The target is a Rap1a immunity protein domain-containing protein from Pseudomonas, with this sequence: MKAWIGATAIIGTLASGSAMALDGNGLLSSCQTTIKYSEGDKNVSAFDVGQCTGMVDGVEGAILVLNDSVTSNMKTCYPVAGTTNIQKARIVVKYLQEHPDQLHLPASMLTVIAYMGAFPCKK

The starting design is a 69-residue minibinder: QLTEEEIEGLTDEEMDKEFEEEFKEIKKSGDPAIVMAALVLAAEFRAASSREAKVRLLEGIPELTARMS

Predicted starting complex, target first:
């Protein structure tokens, strides 16, 4: 333990980086895996499926809480019938694939932007 | 605008203050998608349990605004 800490004075800087929030690269990979799982591919990481579904569901939940508190131009208007997590994963993957220059940004920010683009509110 | 090295040198209180200042600038942008994304990120920042997660979130905000403009 102490040797690990001593050896990581420089690695400690890397460990600081390794505790980072999910970015668009990780979200793209995990949601592509989740879509493959939904299409019958049994050889997938459960962690990746959980990471994708947690992000797409969690961000939707945050938007739903905020929608009542923001101006109409900042709202997301989800379909009344609802959406599945796989549909949300496909929306996110499409956005991320269209914007490779943004993949280093936080996954939650990119997911919000993807949802607002996919589900605009009527004027 | 602080560099990544300068952000990593901040105290927790200074980091919270810098986040609030960056958030104010994003709210002025007028782009509803960027402002909404920043609101979700602000909630994520306040909920983050590690300094490293807070640093990453703070570093991402100005670049997102610049790229989305």
């Amino acid at each position: 333990m102490k040797a690990w800490i001593g050896a990581t004075a420089i690695i400690g800087t890397l460990a600081s980086g390794s505790a980072m929030a999910l970015d668009g690269n990780g979200l793209l990979s995990s949601c592509q895996t989740t879509i493959k799982y939904s299409e019958g591919d049994k050889n997938v990481s459960a962690f990746d499926v959980g990471q994708c579904t947690g992000m797409v569901d969690g961000v939707e939940g945050a938007i739903l809480v905020l929608n009542d508190s923001v101006t109409s131009n900042m709202k997301t208007c989800y379909p009344v019938a609802g959406t599945t997590n796989i549909q949300k994963a496909r929306i996110v993957v499409k956005y991320l694939q269209e914007h490779p220059d943004q993949l280093h940004l936080p996954a939650s920010m990119l997911t919000v932007i993807a949802y607002m683009g996919a589900f605009p509110c009527k004027k | 605008q602080l560099t990544e090295e300068e952000i990593e040198g901040l105290t927790d209180e200074e980091m919270d203050k810098e986040f609030e200042e960056e958030f104010k600038e994003i709210k002025k942008s007028g782009d509803p998608a960027i402002v909404m994304a920043a609101l979700v990120l602000a909630a994520e920042f306040r909920a983050a349990s590690s300094r490293e997660a807070k640093v990453r979130l703070l570093e991402g905000i100005p670049e997102l605004t610049a790229r989305m403009s």

The binder meets the target with its third and fourth helices. On helix 3, M36, A37, V40 and L41 rest on a hydrophobic surface that includes target A62, I63, L66, M109, V112 and M116. Helix 4 runs from target A19, M20 and A21 toward target H104 and L105. The structures and binding effects described here may be plausible, but all are computed and none is measured. Each mutant is built on the running best and compared with it, and residues belong to the binder unless marked as the target's.

The first mutant is V40→W, and predicted affinity falls. The valine on helix 3 sits against target A62 and V112, whereas the tryptophan mutant has no reliable placement on the target. A large, rigid indole probably needs more room than this spot offers.

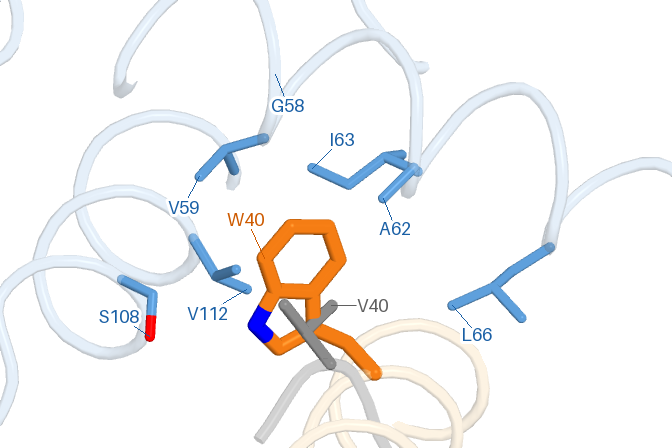
V40→W near target V59, A62 and V112, with the old side chain gray, the new one orange and the target's residues blue. Throughout, dashed lines are the polar contacts of just the one model drawn; the text goes by what most predictions agree on, which may be fewer bonds.

With R56→H, on helix 4, predicted affinity holds level. Arginine touches target M20, forms a salt bridge with target D23 and hydrogen-bonds to the backbone of target H104. Histidine gives up both polar links and lies against target M20 and A21. Elsewhere, S50 gains a hydrogen bond to the backbone of target A19, and V40 leaves target A62. The salt bridge appears replaceable, but the starting design remains the running best.

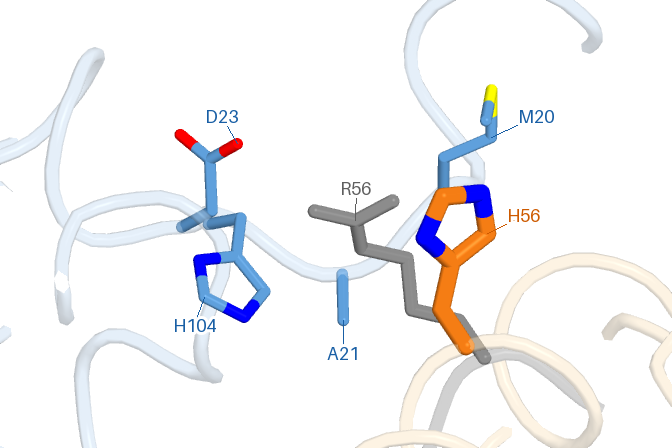
R56→H beside target M20, A21, D23 and H104.

G60→L lowers predicted affinity. This helix 4 glycine only grazes target L105 and P106, and with leucine the complex cannot be modelled with confidence. What looks like a gap to fill may be a place where the lack of a side chain lets the helix come close.

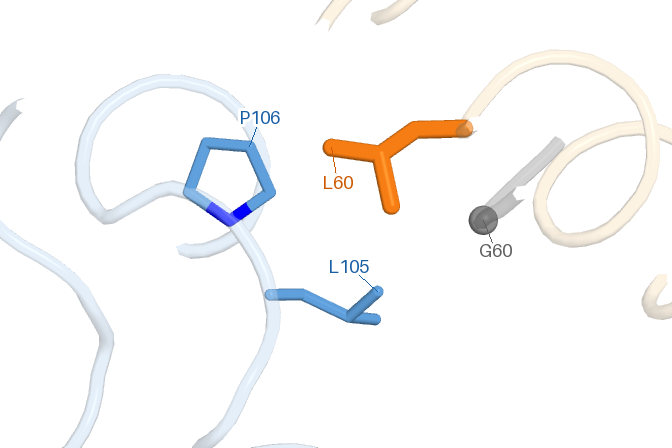
G60→L next to target L105 and P106.

For E44→F, predicted affinity falls. The glutamate on helix 3 hydrogen-bonds to target S108, which a phenyl ring cannot do. The mutant has no dependable binding arrangement, so the lost bond and the added bulk are both possible causes.

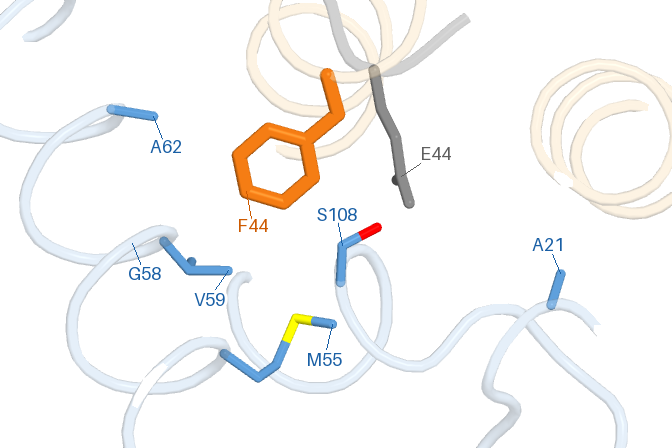
E44→F among target A21, M55, V59 and S108.

V35→Q raises predicted affinity and becomes the running best. Both side chains lean from helix 3 onto target M74. M36 now touches that methionine too, while E63 loses target L105. Glutamine may suit the rim of the interface, where its stem can pack while its amide stays in water, though the contacts change too little to establish this.

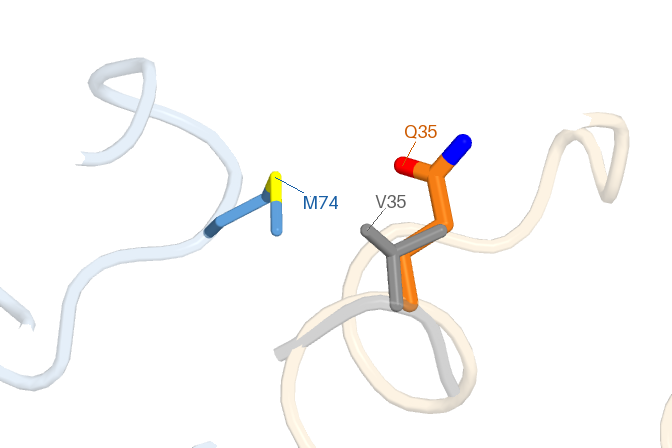
V35→Q beside target M74.

R56→H, tried again with Q35 in place, leaves predicted affinity about the same. Here arginine only touches target M20, while histidine meets target A21 and hydrogen-bonds to the backbone of target L22. A43 also reaches target I11, and L57 reaches target P106. The new contacts bring no clear benefit, and the change is not kept.

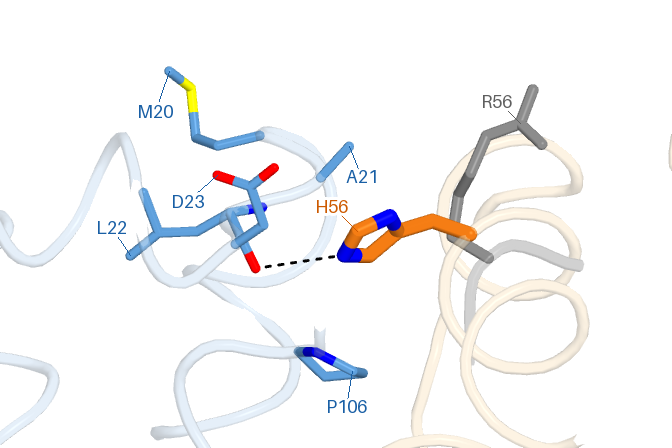
R56→H with target M20, A21, L22, D23 and P106.

Predicted affinity is likewise steady with A33→P. Either residue rests on target M116. Proline is often tolerated in the first turn of a helix, where a backbone NH is not needed for helical hydrogen bonding, and that may apply here on helix 3. The running best keeps alanine.

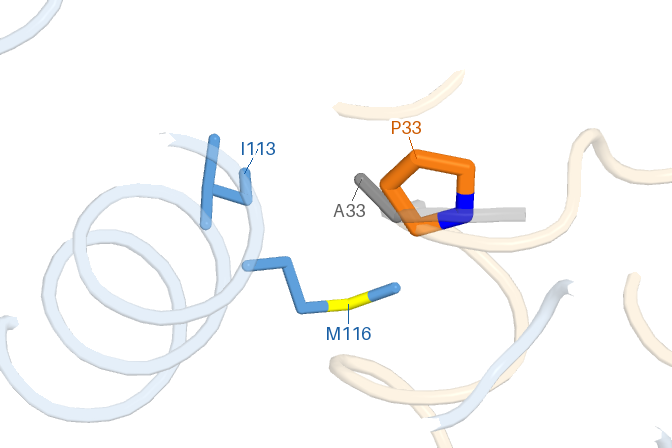
A33→P near target I113 and M116.

With S49→L, predicted affinity falls sharply. The serine, in the loop between helices 3 and 4, has no lasting contact with the target, yet the leucine mutant cannot be placed reliably. Contacts do not explain this. Serine often caps the start of a helix, so leucine may disturb the binder's own fold.

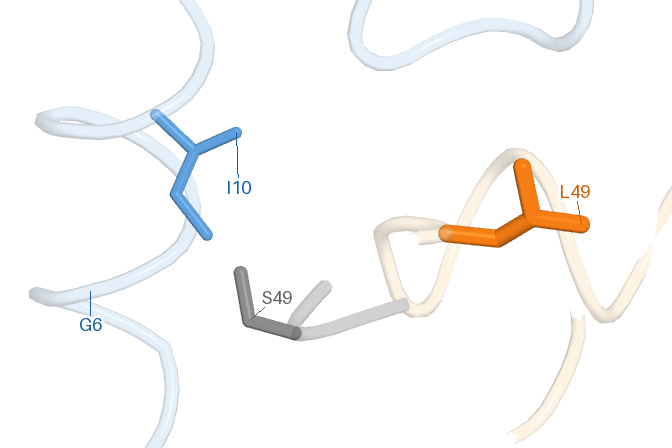
S49→L, laid onto the earlier design's pose, near target G6 and I10.

The double mutant L41→H/R67→L reduces predicted affinity. L41 on helix 3 lies against target M109, and R67 on helix 4 against target H104, but the mutant's position on the target is uncertain. One change puts a polar ring against a hydrophobic partner, and the other removes a long, charged side chain from the edge of the site. Either could be responsible.

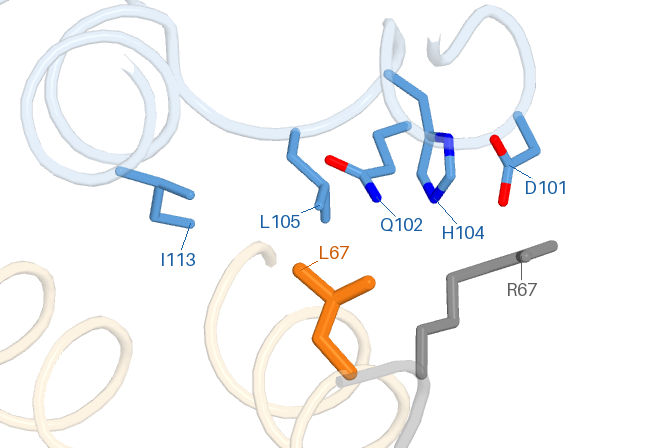
R67→L near target D101, Q102, H104 and L105.

E21→K/A48→S/R56→H/L58→A brings a large rise in predicted affinity and is the new running best. Positions 21 on helix 2, 48 in the loop and 58 on helix 4 make no steady target contact before or after. At 56, histidine keeps arginine's contact with target M20 and adds target A21.

The binder also shifts on the target. L57 gains target P106 and E63 gains target L105 and M109, while P32, Q35 and A37 lose target N73, M74 and M109, respectively. Helix 4 may be seating better at some cost to helix 3. No single change can take the credit, and R56→H alone was neutral both times.

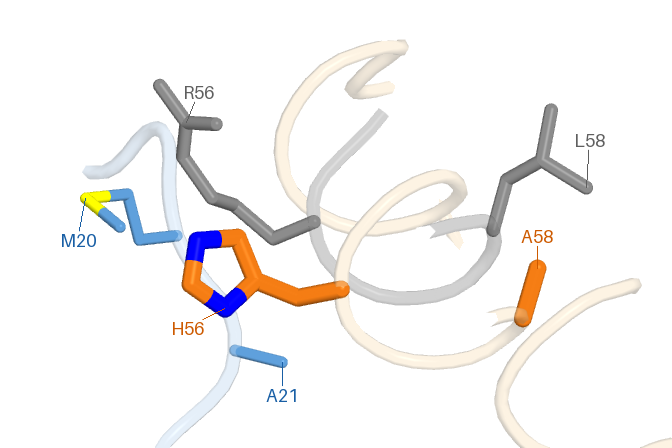
R56→H and L58→A, with target M20 and A21.

Adding E22→L raises predicted affinity, and the change is carried forward. Neither residue at this helix 2 position holds a contact with the target. Elsewhere, E4 gains a hydrogen bond to target H104, Q35 returns to target M74, and M36 trades target M74 for target T76. The effect is presumably indirect, perhaps because leucine, which favors helices, steadies the binder.

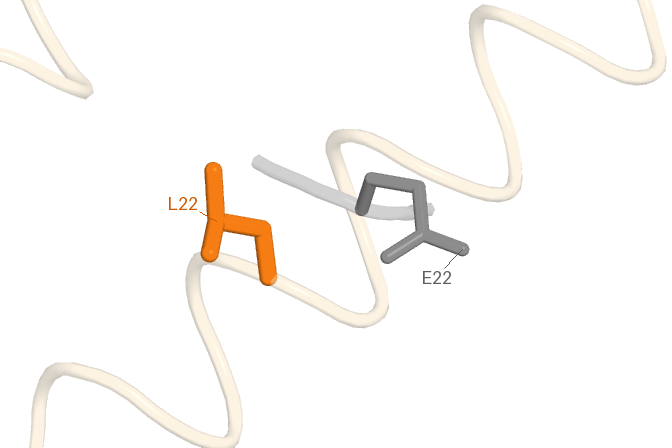
E22→L, with no target residue close enough to be drawn.

L39→E sends predicted affinity steeply down. Glutamate on helix 3 still touches target L66, as leucine does, but a carboxylate against a hydrophobic side chain is likely to shed water without compensation. The hydrogen bonds from E4 to target H104, H56 to the backbone of target L22, and R67 to target Q102 all disappear, although H56 finds the backbone of target H104. A contact can survive while its chemistry becomes unsuitable.

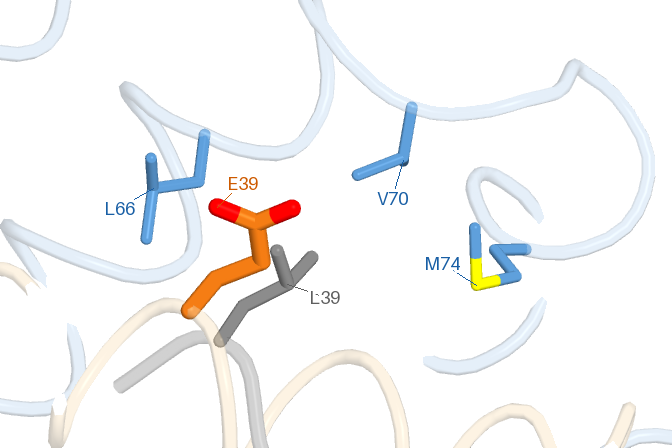
L39→E beside target L66, V70 and M74.

Predicted affinity falls with M36→Y. From helix 3, methionine reaches target I63, L66, N67, T76, V112 and M116. Tyrosine loses target T76 and V112, picks up target V70 and M74, and hydrogen-bonds to both the side chain and backbone of target N67. F23 and A43 also gain target W4 and I11, respectively. Flexible methionine probably follows this mostly hydrophobic surface better than a rigid ring does, even one that brings hydrogen bonds.

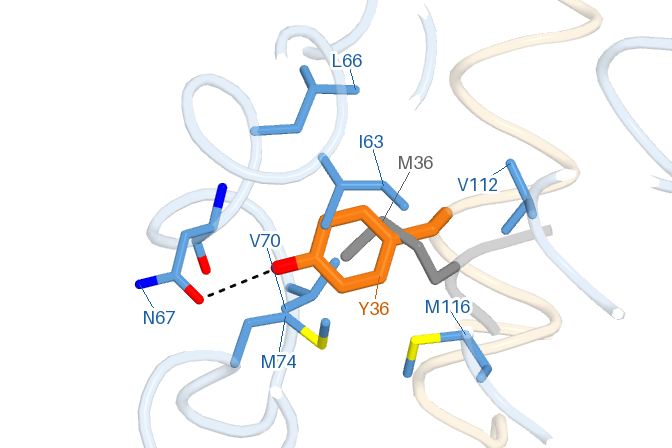
M36→Y among target I63, L66, N67, V70, M74, V112 and M116.

The pair P32→T/H56→W causes a large fall in predicted affinity. At the start of helix 3, threonine touches target M74 where proline touched target T76. Tryptophan keeps histidine's packing on target A21, L22, D23 and P106 and adds target L105, but exchanges hydrogen bonds to the backbone of target A21 and L22 for one to that of target H104. E63 gains target Q102 as R67 loses its bond to it. The larger ring may fit this loop region poorly, but the loss of proline could matter as much.

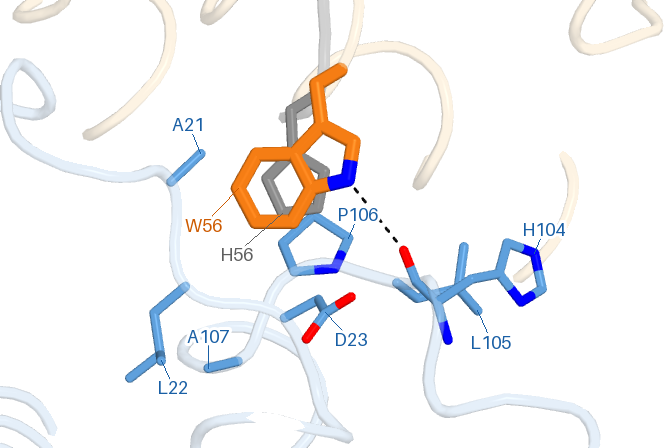
H56→W against target A21, L22, D23, H104, L105 and P106.

With V40→L/A53→V, predicted affinity rises, and this mutant takes over as the running best. Leucine reaches target V59 and S108, where valine touched target V112. On helix 4, A53 only skims target A21, whereas valine settles against target M20. E63 also gains target Q102, and M36 loses target T76. Both changes add modest hydrophobic bulk that plausibly fills spare room, though their contributions cannot be separated.

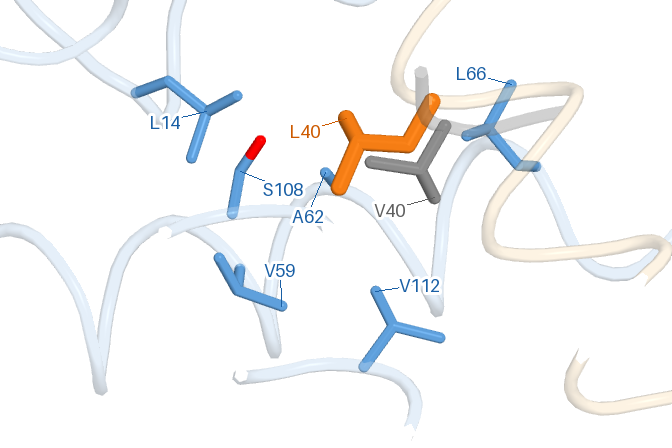
V40→L among target V59, A62, L66, S108 and V112.

L40→W/V53→A lowers predicted affinity greatly. It replaces the leucine resting on target V59 and S108 and the valine resting on target M20, and no convincing complex emerges. Tryptophan is the likelier cause, since it was unfavorable here on its own and earlier designs tolerated A53. Position 40 seems to have room for leucine but not for an indole.

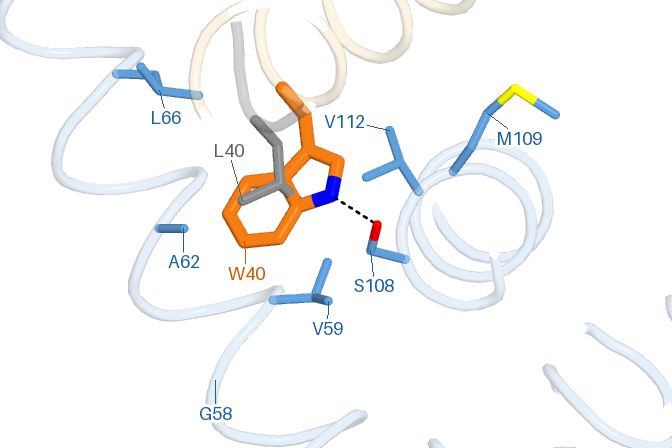
L40→W near target V59, A62, S108, M109 and V112.

R51→H makes no appreciable difference to predicted affinity and is not kept. Neither side chain at the start of helix 4 stays in touch with the target. H56 loses its hydrogen bond to the backbone of target A21, apparently at little cost.

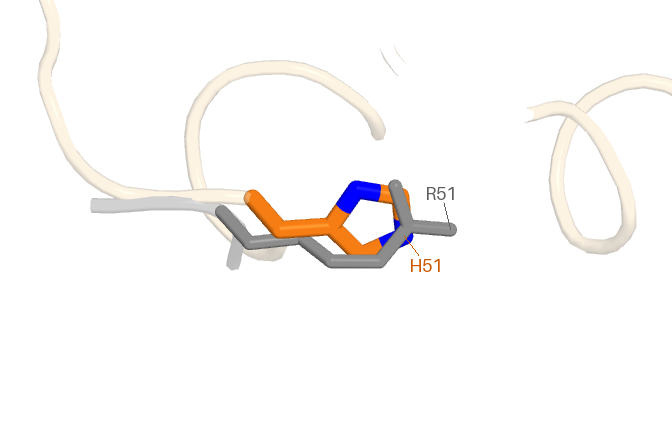
R51→H, with no target residue near enough to be shown.

The best design overall is the V40→L/A53→V mutant, which carries E21→K/E22→L/V35→Q/V40→L/A48→S/A53→V/R56→H/L58→A relative to the start. Its predicted affinity is far higher than the starting design's, and its interface is modelled with confidence.

Its sequence is: QLTEEEIEGLTDEEMDKEFEKLFKEIKKSGDPAIQMAALLLAAEFRASSSREVKVHLAEGIPELTARMS

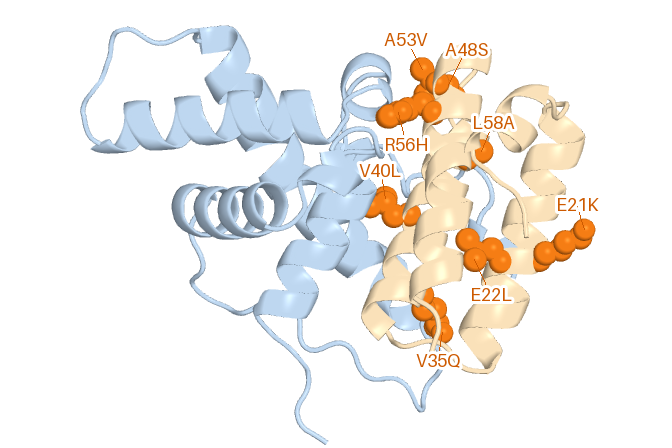
The whole final complex, with the target pale blue, the binder pale orange and the side chains that differ from the start as orange spheres.

Against this target, the predictions favor medium-sized hydrophobic side chains along helix 3: methionine at 36 across target I63, L66, V112 and M116, leucine at 39, leucine at 40 against target V59 and S108, and L41 on target P106 and M109. The best design extends this packing along helix 4, with V53 on target M20, L57 on target P106 and L64 on target M109, while position 60 stays glycine.

Polar residues border this core. Glutamine is favored at 35, E44 hydrogen-bonds to target S108, E4 to target H104 and R67 to target Y95. H56 bonds to the backbone of target A21 and L22, although arginine did about as well in the direct comparisons.

The predictions argue against aromatic rings at 36, 40 and 44, a negative charge at 39, and leucine at 49 or 60. L41→H/R67→L and P32→T/H56→W are also disfavored, but only as pairs. Positions away from the target, such as 22 and 49, deserve attention too, since they can move predicted affinity in either direction.